A binder for this site on a barstar domain-containing protein from Mesorhizobium has a mixed chemical problem to solve. The surface, mostly helical with a few loop residues, sets aromatic rings and small alanines among several acidic side chains and an arginine. Covering the greasy parts means also finding acceptable neighbors for the charges.

The target sequence is: MQHRLVRVDCSQINDTADLHDRFAQTFGFPAFYGRNWDAWIDCMSHLDEPGAGLSAIHVEEGGIVVIHLSEAEALKRRRPDLLAALCESAAFVNWRRIEAGAAAILSLSFAA

The starting binder, a 112-residue nanobody, is: EVQLVESGGGLVQAGGSLRLSCVASGITSNLYYMAWYRQPPGNERDWVATIILDSTLYADSVKGRFTVSRDNAKNTLYLQMNSLEPEDTATYYCWDIDLEIWGQGTLVTVSS

In silico complex, binder last:
Amino acid sequence: MQHRLVRVDCSQINDTADLHDRFAQTFGFPAFYGRNWDAWIDCMSHLDEPGAGLSAIHVEEGGIVVIHLSEAEALKRRRPDLLAALCESAAFVNWRRIEAGAAAILSLSFAA
Amino acid sequence: EVQLVESGGGLVQAGGSLRLSCVASGITSNLYYMAWYRQPPGNERDWVATIILDSTLYADSVKGRFTVSRDNAKNTLYLQMNSLEPEDTATYYCWDIDLEIWGQGTLVTVSS
Repeated sequence: MQHRLVRVDCSQINDTADLHDRFAQTFGFPAFYGRNWDAWIDCMSHLDEPGAGLSAIHVEEGGIVVIHLSEAEALKRRRPDLLAALCESAAFVNWRRIEAGAAAILSLSFAA
Repeated sequence: EVQLVESGGGLVQAGGSLRLSCVASGITSNLYYMAWYRQPPGNERDWVATIILDSTLYADSVKGRFTVSRDNAKNTLYLQMNSLEPEDTATYYCWDIDLEIWGQGTLVTVSS
């Protein structure tokens, strides 16, 4: 099983726009990225499909992208709603894939 | 243009119940990334509850008394408030986490 570590520094995230900017830049989302949670879910659901053109970061089929969130405790205090949206959307990506017969693809790692 | 309009506020005696509504109009939030906040008189807005996809989270002060729900057919978010206390007196706002827009607010007054 391939694991790929991707780091996201939550100290750079103060609002929803920042979050989408950080993920779009880090994962290389396409220029037409919608900057909303539906678009985030779509892009993150296809990290094992390089040909989809939805990211620059990929894993092999069956691989896991580990999203390492530094400074996450401070984000939870500032914007518990935004951190919750990120966590639930990541879980939703995995759940939709599992229901469709695919493997989970995301894991979250938190640093205090 | 997306607008959020709250309603259902009013005067209620302690121990009573109210159901607030938040109707989204225009090119809308899909109501899957929403929160309720409240602003007590003379104080800042406080987080009350969040509904993200199928998951709900509540502030400790309202757990077990308040329930958030969504009716997609009516494009409406609800906050059911039971066992109301005078400390629940506030203007209640719905918040779209993705679009980062507020409704106009609806006033709830809980009398002892």

Residues are numbered sequentially along each chain, not by an antibody scheme, and CDR1, CDR2 and CDR3 are the nanobody's binding loops. Every structure here, and every verdict on binding, is computed rather than measured. Each trial makes one edit to the working design, the best binder so far.

## Tyr33Leu in CDR1

The binder's Tyr33 rests against the target's Trp37 and Ala85 and hydrogen-bonds to its Ser89. Is the Tyr33Leu variant going to bind worse? Yes, far worse, by prediction. The model no longer finds a reliable way to dock it. Leucine is still hydrophobic, but probably cannot replace the broad, flat face of a ring.

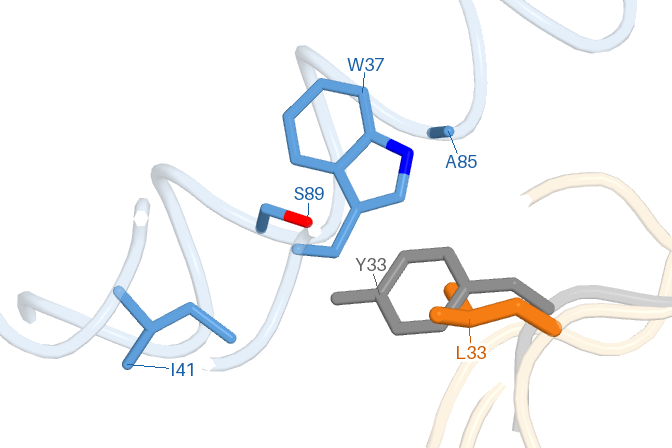
Tyr33Leu, with the old side chain in gray, the new one in orange, and the target's Trp37, Ile41, Ala85 and Ser89 in blue. Only one of the repeated predictions is pictured each time, with dashes for its possible hydrogen bonds; the discussion ignores those that don't recur across predictions.

## Leu53Tyr in CDR2

The binder's Leu53 lies against Glu88 and Phe92 of the target. Does Leu53Tyr affect binding? It seems to: predicted binding weakens sharply. No convincing complex emerges. One possibility is that tyrosine's hydroxyl ends up buried where it has no good partner.

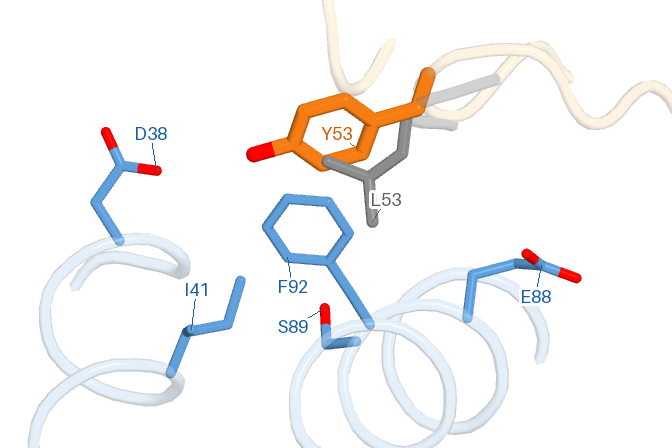
Leu53Tyr near the target's Ile41, Glu88, Ser89 and Phe92.

## Thr28Gly in CDR1

The binder's Thr28 makes no lasting contact with the target. Would Thr28Gly compromise the hold? Unlikely; the computed hold stays about the same. Glycine makes no steady contact either, so this side chain appears dispensable. With nothing gained, the working design keeps threonine.

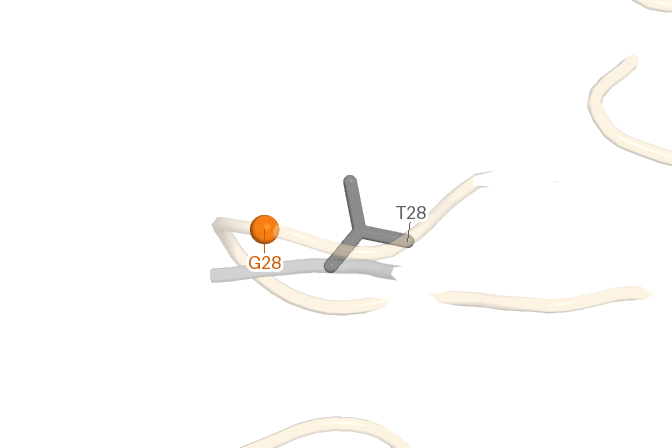
Thr28Gly, with no target residue close enough to draw.

## Tyr33Phe in CDR1

Tyr33Phe removes only the hydroxyl from the binder tyrosine that touches the target's Trp37, Ala85 and Ser89. Is this variant going to bind worse? No, about equally well in the prediction. Phenylalanine keeps the packing on Trp37 and Ala85 while giving up the hydrogen bond to Ser89, which suggests the ring does most of the work. Tyrosine stays.

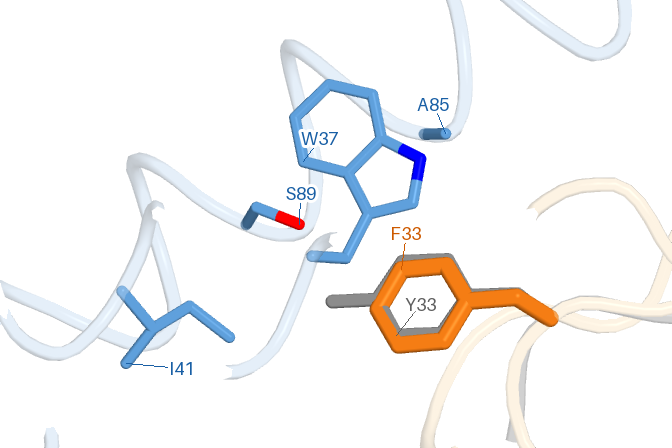
Tyr33Phe beside the target's Trp37, Ala85 and Ser89.

## Tyr33Gln in CDR1

Tyr33Gln puts a flexible amide where the binder's ring meets the target's Trp37 and Ala85 and its hydroxyl meets Ser89. Does that affect binding? It seems to: modelled binding is much weaker. The variant has no dependable docked position. Glutamine can form hydrogen bonds, but like leucine it lacks the aromatic surface this spot apparently needs.

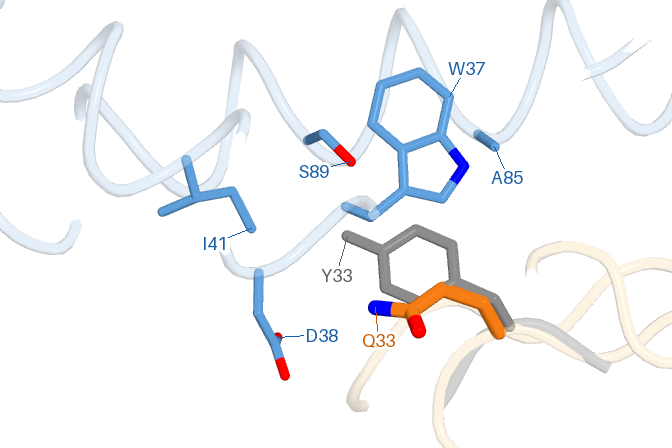
Tyr33Gln among the target's Trp37, Asp38, Ala85 and Ser89.

## Leu99Lys in CDR3

The binder's Leu99 sits between two interface residues but has no steady contact of its own. Would Leu99Lys compromise the hold? Unlikely; the hold is predicted to tighten, and the edit joins the working design. Lysine makes no steady contact either, so the contacts do not explain the gain. A positive charge might suit this acidic target from a distance, but that is conjecture.

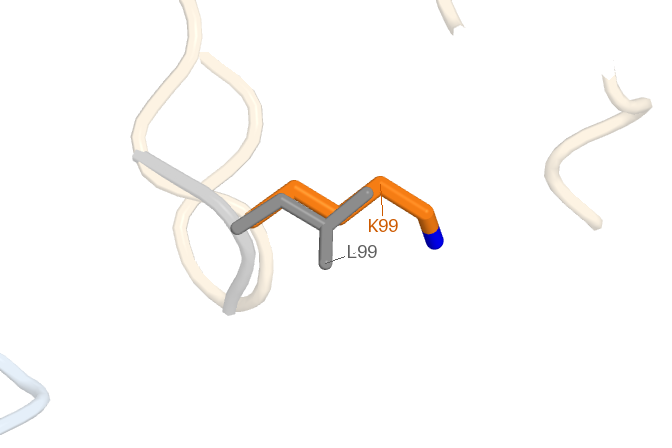
Leu99Lys, with no target residue near enough to be shown.

## Glu100Lys in CDR3

The binder's Glu100 forms a salt bridge with the target's Arg79, packs against its Thr16, and hydrogen-bonds to that threonine, backbone included. It also sits near the like charge of the target's Asp15. Is the Glu100Lys variant going to bind worse? Yes, the prediction is far worse. The model cannot place it with confidence. Lysine might suit Asp15, but it would face Arg79 with a like charge and could not accept hydrogen bonds from Thr16.

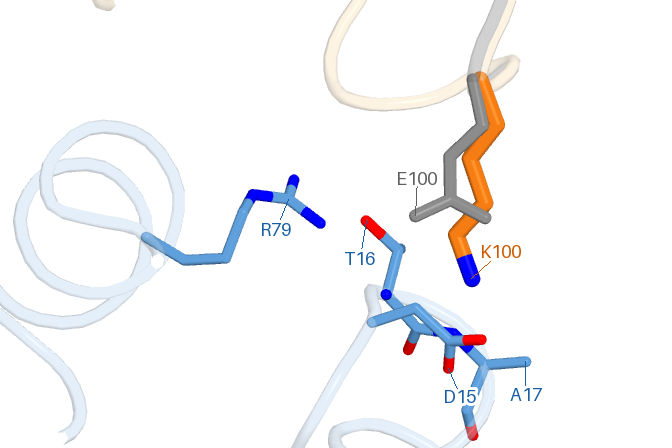
Glu100Lys, laid onto the earlier design's pose, near the target's Asp15, Thr16 and Arg79.

## Ser55Asp in CDR2

The binder's Ser55 touches the target's Glu88 and hydrogen-bonds to it. Does Ser55Asp affect binding? It seems to: computed binding drops steeply. Aspartate still touches Glu88, but the hydrogen bond is gone and two negative charges now sit together, the likely cause. A contact gained between the binder's Leu57 and the target's Ala84 does not compensate.

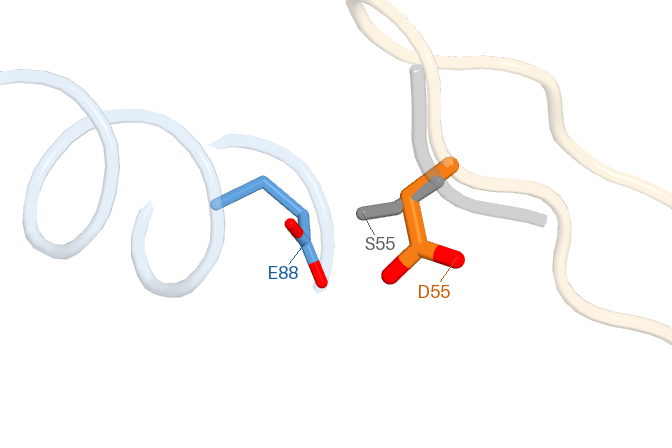
Ser55Asp next to the target's Glu88.

## Ile97Asn in CDR3

The binder's Ile97 packs against the target's Asp81, and its backbone hydrogen-bonds to the target's Thr16. Would Ile97Asn compromise the hold? Yes, severely, according to the model. No trustworthy arrangement of the pair remains. Asparagine has the same backbone atoms to offer, so the trouble probably lies in swapping a well-fitted hydrocarbon for a polar group of different shape.

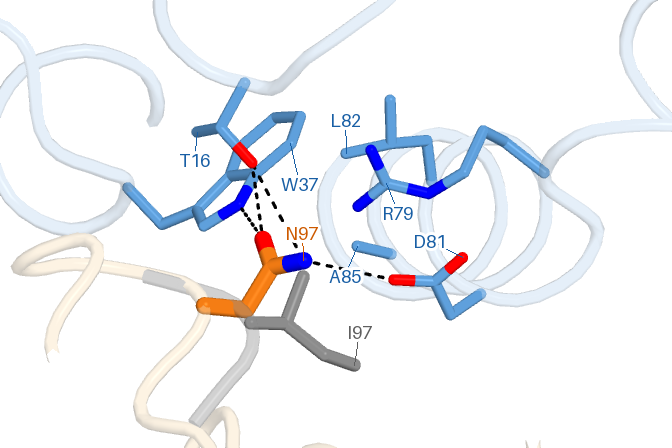
Ile97Asn among the target's Thr16, Arg79, Asp81 and Leu82.

## Asp98Glu in CDR3

In the working design, the binder's Asp98 lies against Asn36 and Trp37 of the target. Is the Asp98Glu variant, one carbon longer, going to bind worse? No, it is predicted to bind better, and the edit is carried forward. Glutamate keeps both contacts and hydrogen-bonds to the backbone of Trp37, while the binder's Glu100 now also touches the target's Asp15. The extra reach may let the acid settle more comfortably, though aspartate made that same hydrogen bond in the starting design.

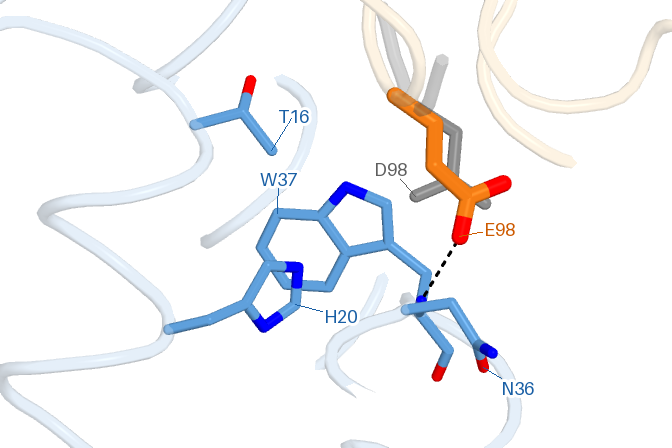
Asp98Glu near the target's Thr16, His20, Asn36 and Trp37.

## Leu57Ile in CDR2

The binder's Leu57 only grazes the target's Ala84. Does Leu57Ile affect binding? It doesn't appear to, as the prediction hardly moves. Isoleucine sits more fully against Ala84, but that small contact seems to count for little. The working design keeps leucine.

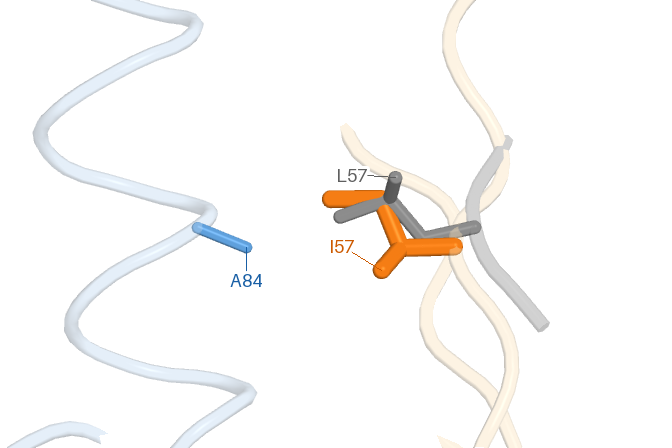
Leu57Ile beside the target's Ala84.

## Ile97Leu in CDR3

Ile97Leu moves one methyl branch in the binder residue that packs on the target's Asp81 and bonds through its backbone to Thr16. Would that compromise the hold? Yes, the predicted hold is far weaker. Yet leucine keeps both interactions and also touches the target's Leu82, and the binder's Leu57 settles against the target's Ala84. The contacts do not account for the loss. Since asparagine also fared badly, isoleucine's branch close to the backbone may matter for the fit or for the loop's shape.

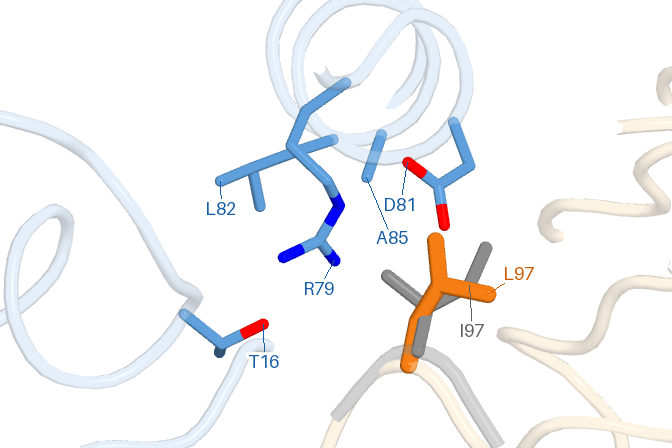
Ile97Leu among the target's Thr16, Asp81, Leu82 and Ala85.

## Ile52Tyr in CDR2

The binder's Ile52 nestles against Ala84, Ala85 and Glu88 on a target helix. Is the Ile52Tyr variant going to bind worse? Yes, much worse in the computation. It yields no credible docked structure. Alanines let a partner come very close to a helix, and there is probably no room for a ring in between.

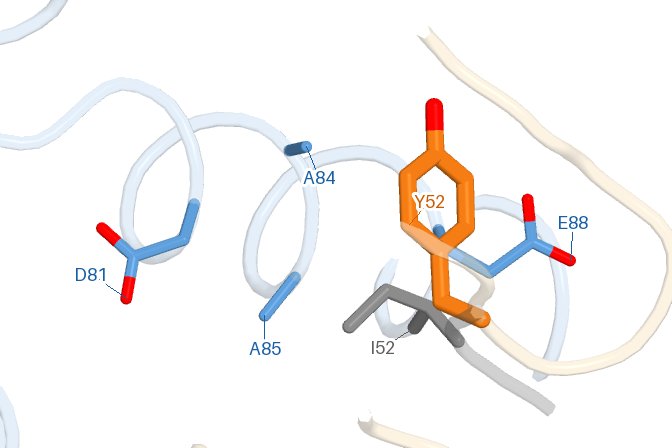
Ile52Tyr facing the target's Asp81, Ala84, Ala85 and Glu88.

## Ile52Val in CDR2

Ile52Val trims one carbon from the same binder residue, which touches the target's Ala84, Ala85 and Glu88. Does it affect binding? It seems to: predicted binding improves, and valine enters the working design. It keeps Ala85 and Glu88 but lets go of Ala84, while Tyr37 in the binder's framework gains packing against the target's Asp81. The smaller side chain may let the two surfaces sit closer, which also fits the result with tyrosine.

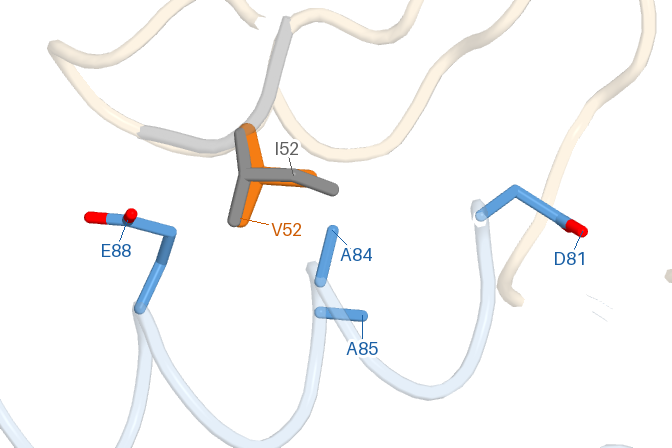
Ile52Val facing the target's Asp81, Ala84, Ala85 and Glu88.

## Glu98Asp in CDR3

With Val52 in place, the binder's Glu98 touches the target's Asn36 and Trp37 but no longer shows the backbone hydrogen bond. Would going back with Glu98Asp compromise the hold? Yes, the modelled hold loosens, so glutamate stays. Aspartate touches the same two residues, leaving the difference unexplained by contacts. The longer acid has now been favored in two backgrounds, perhaps for its general fit more than for any single bond.

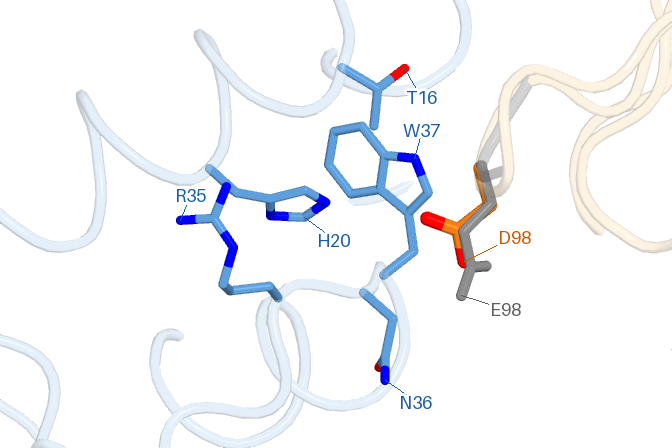
Glu98Asp near the target's Thr16, Arg35, Asn36 and Trp37.

## Thr50Tyr in CDR2

The binder's Thr50 just brushes the target's Asp81 and Ala84. Is the Thr50Tyr variant going to bind worse? Yes, it is expected to. Tyrosine packs against Ala84, but two framework contacts disappear: the binder's Tyr37 with the target's Asp81, and the binder's Trp47 with the target's Pro80. The ring probably acts as a wedge, holding the framework away.

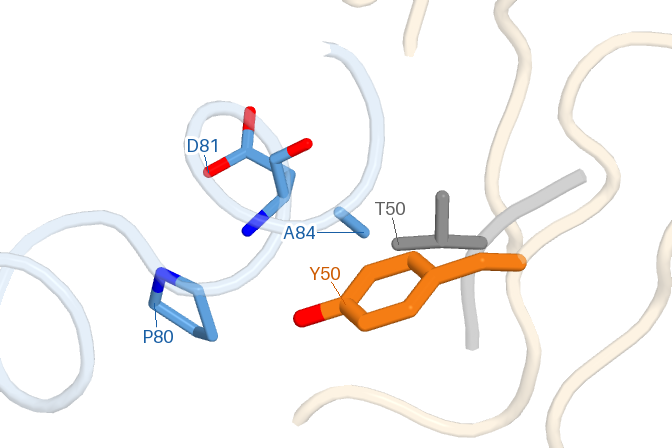
Thr50Tyr near the target's Pro80, Asp81 and Ala84.

## Leu53Phe in CDR2

The binder's Leu53 now packs only against the target's Phe92. Does Leu53Phe affect binding? It doesn't appear to; the two are predicted to bind similarly, and leucine remains. Phenylalanine touches both Glu88 and Phe92, so a ring can fit here. That points to the hydroxyl as tyrosine's problem, although tyrosine was tried in an earlier background.

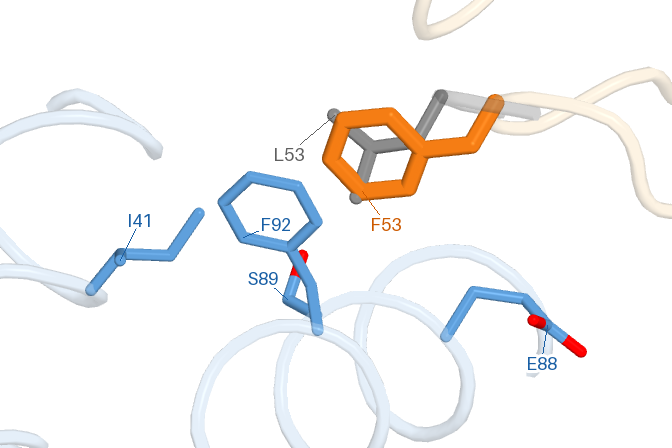
Leu53Phe beside the target's Ile41, Glu88, Ser89 and Phe92.

## Leu57Lys in CDR2

In the current working design, the binder's Leu57 rests on the target's Ala84. Would Leu57Lys compromise the hold? Unlikely; the computed hold is about unchanged, and the edit is not kept. Lysine only skims the target's Ala84 and Glu88, forming no salt bridge. This looks like an edge position, indifferent to the side chains tried.

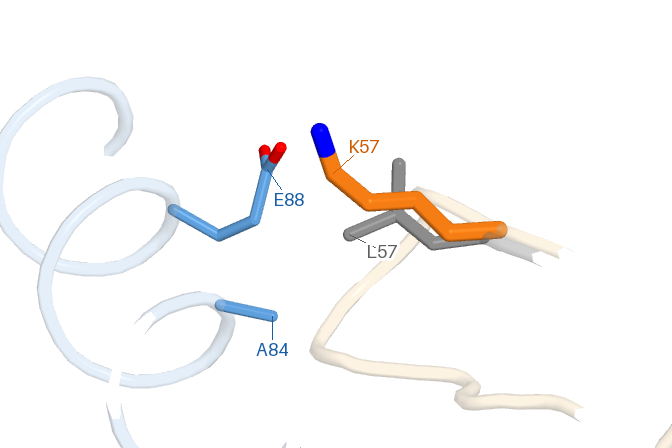
Leu57Lys near the target's Ala84 and Glu88.

## What this target wants

The best design carries Leu99Lys, Asp98Glu and Ile52Val. It docks confidently in the model and is predicted to bind far better than the starting nanobody.

Its sequence is: EVQLVESGGGLVQAGGSLRLSCVASGITSNLYYMAWYRQPPGNERDWVATIVLDSTLYADSVKGRFTVSRDNAKNTLYLQMNSLEPEDTATYYCWDIEKEIWGQGTLVTVSS

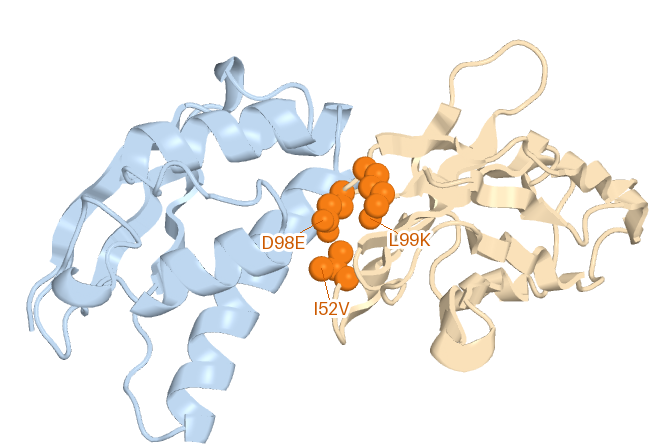
The whole final complex, with the target in pale blue, the binder in pale orange, and the side chains that differ from the start as orange spheres.

Along the target's helices, the predictions favor an aromatic ring at binder position 33, against Trp37 and Ala85, with the hydroxyl optional. They favor a compact valine at 52, against Ala85 and Glu88, and leucine or phenylalanine at 53, on Phe92. Serine at 55 supplies a neutral hydrogen-bond donor for the target's Glu88. A small residue at 50 seems to leave the binder's Tyr37 and Trp47 free to reach the target's Asp81 and Pro80. Those two, like the binder's Trp95, which hydrogen-bonds to Asp81, were never edited, so their importance is untested.

In CDR3, the predictions favor isoleucine at 97, against the target's Asp81 and Leu82, glutamate at 98 for its Asn36 and Trp37, and glutamate at 100 for its Thr16 and Arg79. Lysine is preferred to leucine at 99 despite making no steady contact. Binder positions 28 and 57 tolerate the edits tried.

The predictions argue against losing the ring at 33, placing tyrosine at 50, 52 or 53, putting an acid at 55, reversing the charge at 100, or replacing isoleucine at 97 even with leucine. On this surface they reward close shape and compatible charge, and an added contact alone is a poor guide to a better design.